A tyrosine on one helix of the target, a bacterial UspA domain-containing protein, lay in the middle of the binding site. A 93-residue minibinder met it with two helices. All structures and binding outcomes described here came from computation, with no experimental measurement behind them.

Target sequence: MKQDILVPFDGSANATEALRVAIDMAKAFNEKIVLLNVQPSYETPHTKRFFSQSQIDDYRNQMADEAIQPGDDILKQSGVGFMTKIRVGDPREQICKEARADNAEGAACKDLGMRLIVMGSRGLNAVLGSVLGSVSMGVLHNAPCPVVIVPYSC

Starting binder: NEEIEEEIEEIEEELEEAREERKLFKKHIRMFFARLKKYAKKLDKDEDAEKKYNTTFKQLKMSFKMAFAMIEFIEELEEELEEAKKKKKKKKQ

Structure prediction before any mutation:
Amino acid sequence: MKQDILVPFDGSANATEALRVAIDMAKAFNEKIVLLNVQPSYETPHTKRFFSQSQIDDYRNQMADEAIQPGDDILKQSGVGFMTKIRVGDPREQICKEARADNAEGAACKDLGMRLIVMGSRGLNAVLGSVLGSVSMGVLHNAPCPVVIVPYSC
Amino acid sequence: NEEIEEEIEEIEEELEEAREERKLFKKHIRMFFARLKKYAKKLDKDEDAEKKYNTTFKQLKMSFKMAFAMIEFIEELEEELEEAKKKKKKKKQ
């Protein structure tokens, strides 16, 4: 049985609105939240020329921590069980990967995947006049479970 | 064959990418600076604020280093572009 709620989170106001909706749902279902931030690798031909892998990894981890901290703070005060998670890559792919059942090799028992994705319609780089950002559109096309889109308001 | 023109186009594409990366790191600089100001206001009242200030300052320094690396790379590309344009001018004559 699919269980728990996945909340992609980039620190934006819209993601925060989505997280608050997800908290209400998690309480109603008596389930947990996975708060997910997806970062680029920051590995380009240019950055690799000037920085070690360790320096790039540290920078990526710093950006991830900055993005996820506001959501972590909200969840700590919510009373809902949760975990925070960082993935690296394309957010459209990584969100869907996280929502899928864990197919770990050799596992006798595994998670059947997420019940629900709750996410904002837009992220930090929202384009005015667009209803959905590229990440939410991509997730809708490939999601392995229902998706709740929380519209940008205010 | 316009090998020189292909070289120019390739350099211009790399230049555009490098400028976008510089823009990204400038955005990160602004973000960390705003957070430093926030934590600086709390230094006398919140012991955690000093730790957060110091961590954010390290992050700001790294963002500057990233931005400066892109500036240096952009300068290299601009020199290559100027050289490629000189080759084109000489071949036309």

That tyrosine, target Y59, touched binder F25, H28, M62, S63 and M66. The site extended to target H46 and R49 on one side and target E66 on the other. Each step altered the parent sequence, the best binder up to that point, and was compared with it.

## Step 1: A18M and S63M

With A18M in the binder's first helix and S63M in its second, predicted binding was weaker. Binder A18 had made no lasting contact, while S63 had hydrogen-bonded to target Y59. Methionine may have crowded that tyrosine, but the variant could not be placed reliably, and either substitution could have been responsible.

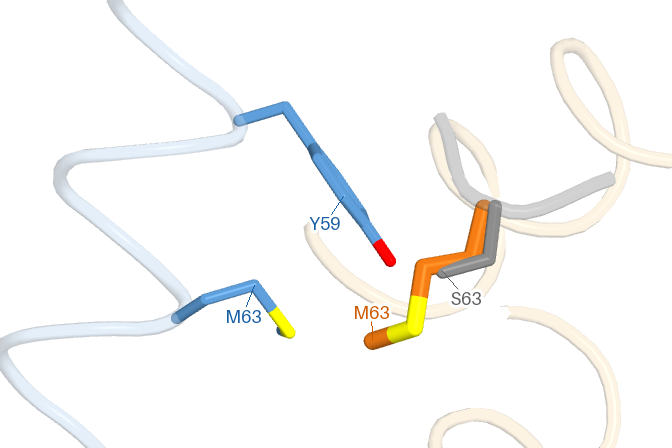
Binder S63M beside target Y59 and M63, with the old side chain gray, the new one orange and target residues blue. Here and below, any dashes link polar atoms that lie close in one sampled model; the text follows the consensus of the predictions, so the two can differ.

## Step 2: M66S

M66S left predicted binding about the same. In the second helix, binder M66 had rested against target T47, F51 and Y59, whereas serine only grazed T47 and F51. Binder F32 and Q59 picked up contact with target Y59, perhaps compensating. The parent sequence stayed.

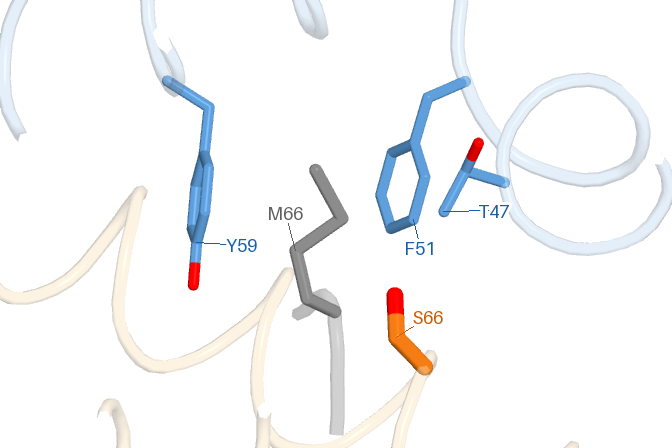
Binder M66S with target T47, F51 and Y59.

## Step 3: E21A

The calculation was essentially indifferent to E21A, in the first helix. Alanine gave up the glutamate's hydrogen bond to target H46 and formed no lasting contact of its own, suggesting that this bond contributed little. The substitution was not kept.

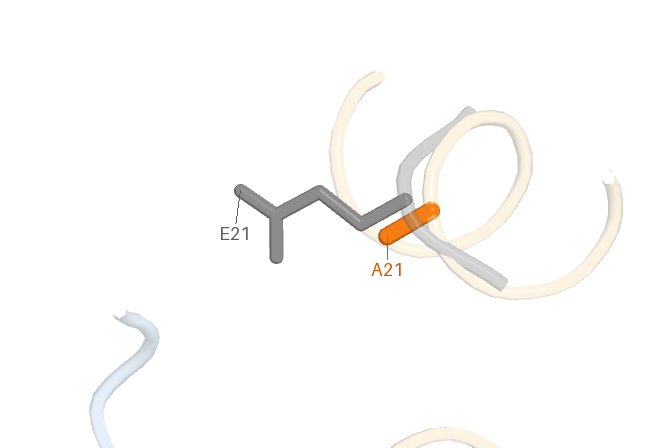
Binder E21A, with the old binder laid onto the new pose and no target residue near enough to draw.

## Step 4: E21S and M66F

Pairing E21S with M66F was expected neither to help nor to hurt. Binder S21 merely brushed target T44 and H46. Binder F66 retained the methionine's partners and reached target I56 too, so this largely hydrophobic patch apparently had room for a ring. Neither substitution was retained.

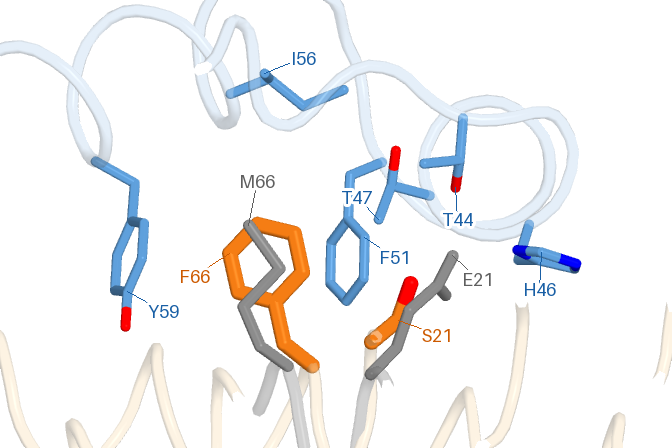
Binder M66F and E21S with target T44, H46, T47, F51, I56 and Y59.

## Step 5: E21Q and H28W

The variant carrying E21Q and H28W was less likely to bind, by the model. In the first helix, binder H28 had nestled among target Y42, Y59 and M63, hydrogen-bonding to Y59. Tryptophan may have been too bulky there, though no dependable pose emerged and its effect could not be separated from that of E21Q.

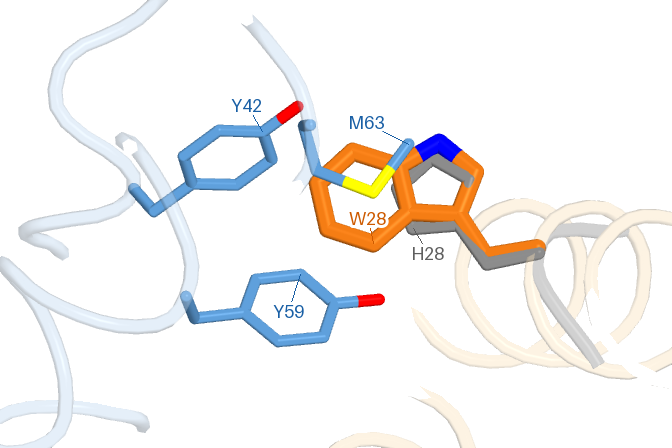
Binder H28W near target Y42, Y59 and M63, with the variant laid onto the earlier design's pose.

## Step 6: R35H and S63V

R35H with S63V made no appreciable difference to predicted binding. Histidine at binder position 35, in the first helix, lost the arginine's salt bridge to target E66. Binder V63 replaced a hydrogen bond to target Y59 with nonpolar contact. Both polar interactions seemed dispensable, unless the effects cancelled, and the parent sequence stood.

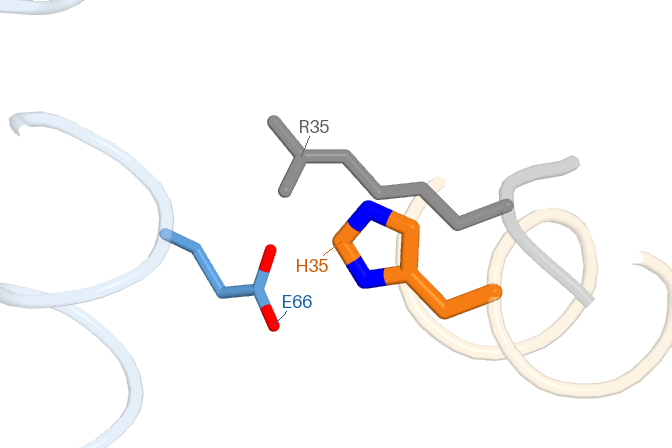
Binder R35H beside target E66.

## Step 7: E76Q

E76Q, in the second helix, was neutral in the calculation and was not adopted. Removing the charge broke a salt bridge to target R49, leaving the glutamine in faint contact with target H46. This ion pair lay at the edge of the site, where water could plausibly satisfy both charges.

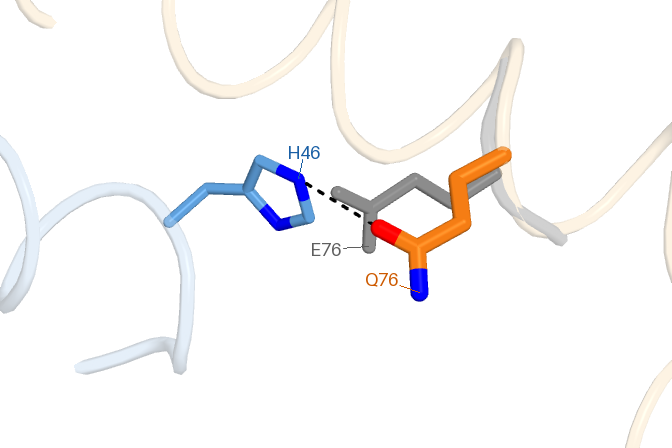
Binder E76Q near target H46, with the old binder laid onto the new pose.

## Step 8: M31I and F73H

Predicted binding held level with M31I and F73H. In the first helix, binder M31 had only skimmed target M63, and isoleucine made no persistent contact. In the second, binder H73 lay against target H46 as phenylalanine had and added a hydrogen bond to it, without net benefit for the pair. Neither was carried forward.

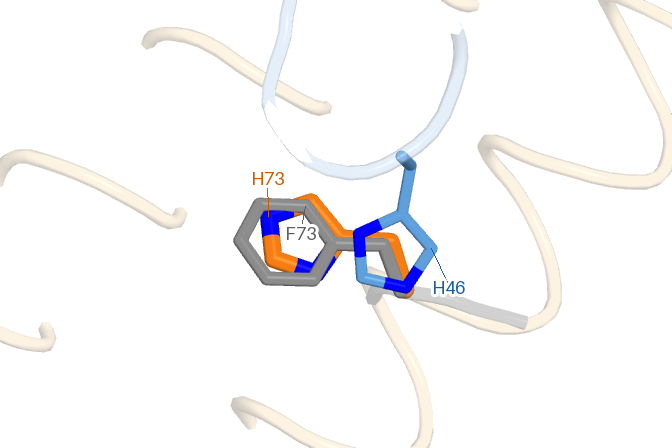
Binder F73H beside target H46, with the old binder laid onto the new pose.

## Step 9: F32E

F32E, in the first helix, was strongly favored by the calculation and entered the parent sequence. Phenylalanine had leaned on target M63, whereas glutamate sat near target E66, an ordinarily repulsive arrangement. The local contacts therefore did not explain the gain.

Elsewhere, binder Q59 gained contact with target Y59 and a hydrogen bond to its backbone, and binder E14 reached target H46. The benefit may have come from the way the helices settled.

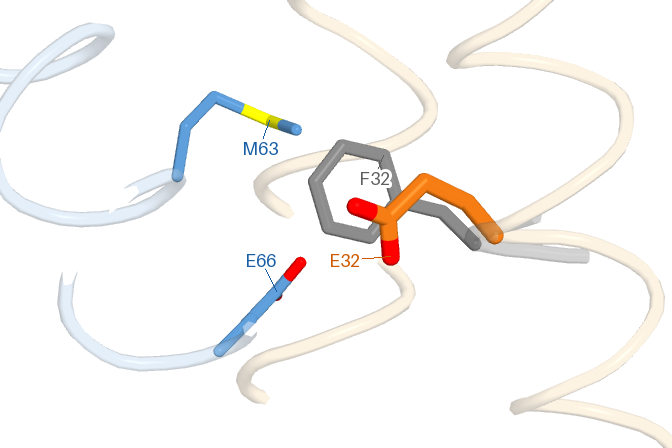
Binder F32E with target M63 and E66.

## Step 10: A18Y and E21R

Together, A18Y and E21R were expected to hurt. Binder Y18, in the first helix, lay against target T44 and H46 and hydrogen-bonded to H46. Binder R21 traded the glutamate's hydrogen bonds with those residues for a bond to the backbone of target S41. Binder E14, F25 and A69 each lost contact with a partner, so the larger side chains may have disturbed their neighbors.

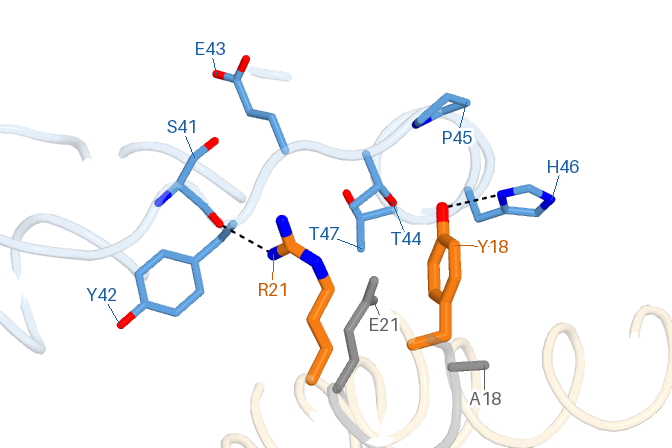
Binder E21R and A18Y along the target stretch from S41 to T47.

## Step 11: F25T

Predicted binding was much weaker after F25T. From the first helix, the phenylalanine had fitted against target Y42, T47 and Y59. Threonine scarcely reached the tyrosines, and the binder shifted on the target. The large ring probably anchored the interface by filling space that a short polar side chain could not.

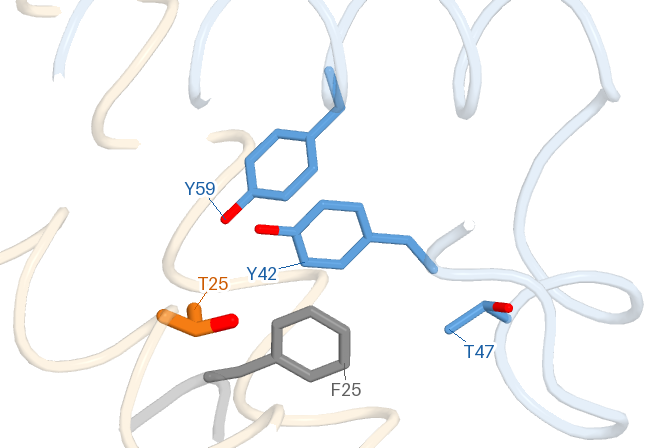
Binder F25T with target Y42, T47 and Y59.

## Step 12: Q59H

By the model, Q59H left the binder about as likely to bind, and it was not kept. In the second helix, glutamine had touched target Y59, Q62 and M63 and hydrogen-bonded to the backbone of Y59. Histidine instead bonded to target E66 and, through backbone, to target Q62, while binder R35 lost its salt bridge. One polar network seemed to replace another.

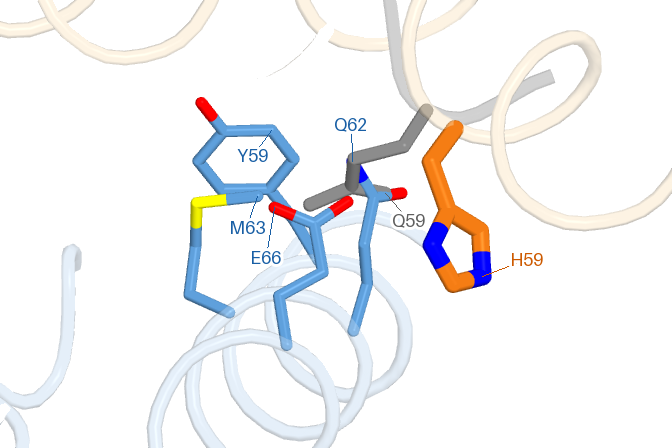
Binder Q59H with target Y59, Q62, M63 and E66.

## Step 13: Q59M

The calculation disfavored Q59M. Methionine still touched target Q62 and M63 but lost target Y59, including the backbone hydrogen bond. Since histidine had been tolerated, this binder position apparently benefited from hydrogen bonding, with some freedom in the choice of partner.

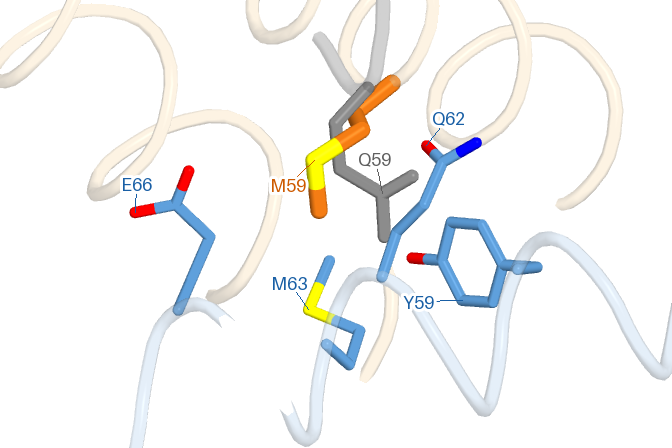
Binder Q59M with target Y59, Q62, M63 and E66.

## Step 14: E21Y and S63A

E21Y and S63A gave stronger predicted binding, and both joined the parent sequence. Binder E21 had hydrogen-bonded to target T44 and H46. Tyrosine instead spread across the target loop at P40, Y42 and T44 and bonded to the backbone of Y42. Binder A63 stayed against target Y59 without the serine's hydrogen bond. Better coverage of the loop was a plausible cause, but neither substitution was tested alone.

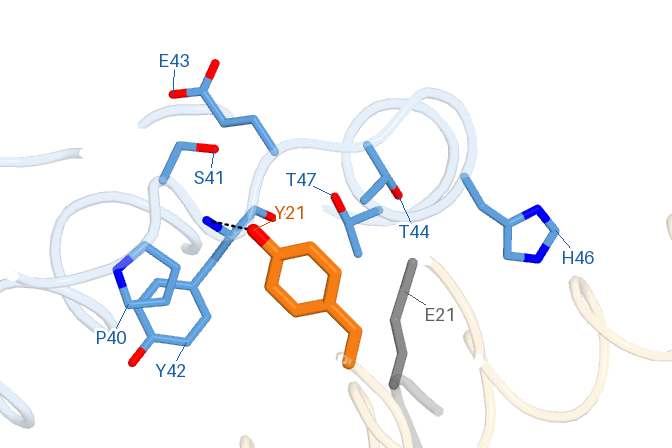
Binder E21Y beside the target stretch that includes P40, Y42, T44 and H46.

## Step 15: F73Y

F73Y had little effect on predicted binding, so phenylalanine remained. Both rings rested against target H46, and the added hydroxyl found no hydrogen-bonding partner on the target.

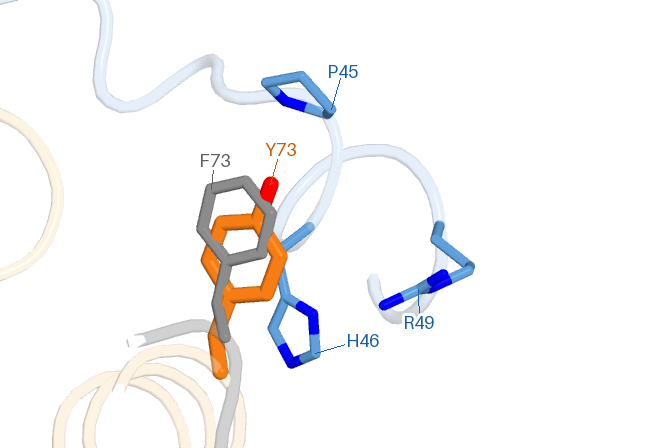
Binder F73Y with target P45, H46 and R49.

## Step 16: Y21H and F73Y

Combining Y21H with F73Y made the binder far less likely to bind, by the model, and no trustworthy pose was found. Because F73Y alone had been neutral, suspicion fell on Y21H. The smaller ring may have failed to cover target P40, Y42 and T44 or to reach the backbone of Y42. Small residues had been tolerated here in the starting binder, so any reliance on tyrosine probably depended on the surrounding sequence.

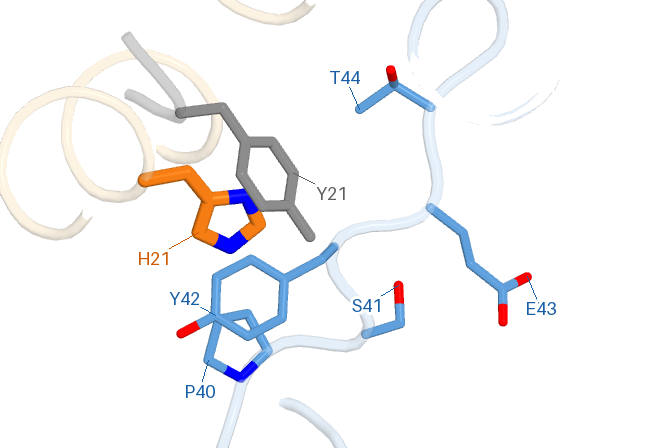
Binder Y21H beside the target loop from P40 to T44.

## Step 17: F73E

F73E was expected to help and became part of the parent sequence. Glutamate kept the contact with target H46 and added hydrogen bonds to its backbone and to target T44, while binder E72 came against target F50. A carboxylate can accept hydrogen bonds from both hydroxyls and backbone amides, which may have suited this spot better than the rings tried earlier.

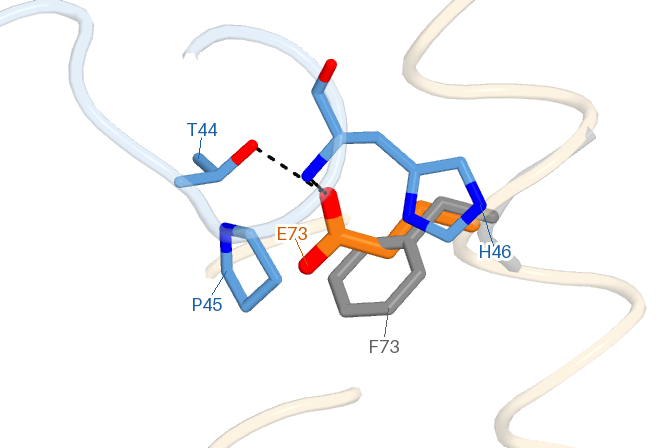
Binder F73E with target T44, P45 and H46.

## Step 18: E32Q

E32Q weakened predicted binding and was dropped. Glutamine replaced the apparent repulsion with a hydrogen bond to target E66, yet binder Q59 lost its hold on target Y59 and M63 and bonded to target Q62 instead. As in step 9, position 32 may have acted through neighboring contacts, although why glutamate was preferred remained unclear.

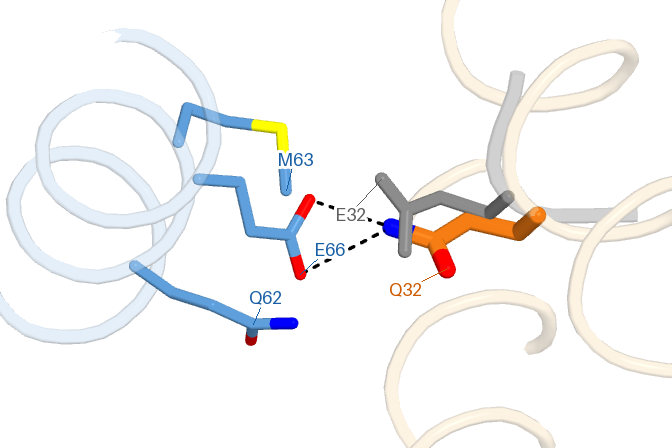
Binder E32Q with target Q62, M63 and E66.

## What the target wanted

The best design came from step 17 and carried E21Y, F32E, S63A and F73E. Its modelled interface was confident, and its predicted binding was much stronger than that of the starting binder.

Final binder: NEEIEEEIEEIEEELEEAREYRKLFKKHIRMEFARLKKYAKKLDKDEDAEKKYNTTFKQLKMAFKMAFAMIEEIEELEEELEEAKKKKKKKKQ

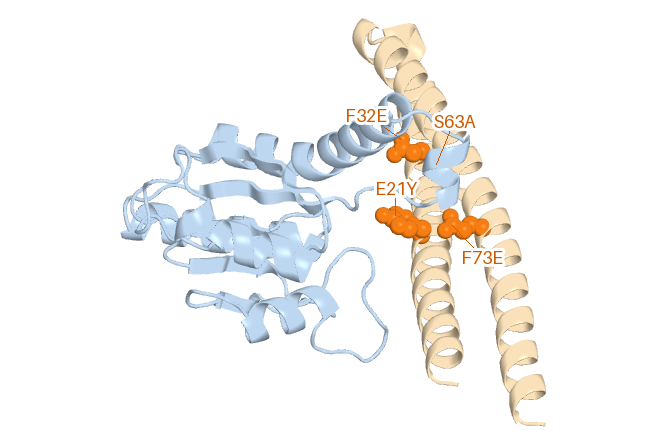
The whole final complex, with the target pale blue, the binder pale orange and side chains that differ from the start as orange spheres.

The predictions favored a large aromatic at binder position 25 against target Y42 and Y59, and tyrosine at binder 21 over the target's P40 to T44 loop, adopted together with alanine at binder 63. They also favored a hydrogen-bonding residue at binder 59, glutamate at binder 73 facing target T44 and H46, and glutamate at binder 32 despite the nearby acid. Binder H28 and M62 stayed against target Y59 in the final design, while binder 66 and the salt bridges from binder 35 and 76 appeared more forgiving.

The calculation argued against threonine at binder 25, methionine at 59, phenylalanine or glutamine at 32 and, probably, histidine at 21. Bulky replacements at binder 18, 28 and 63 were suspect, though tested only in pairs.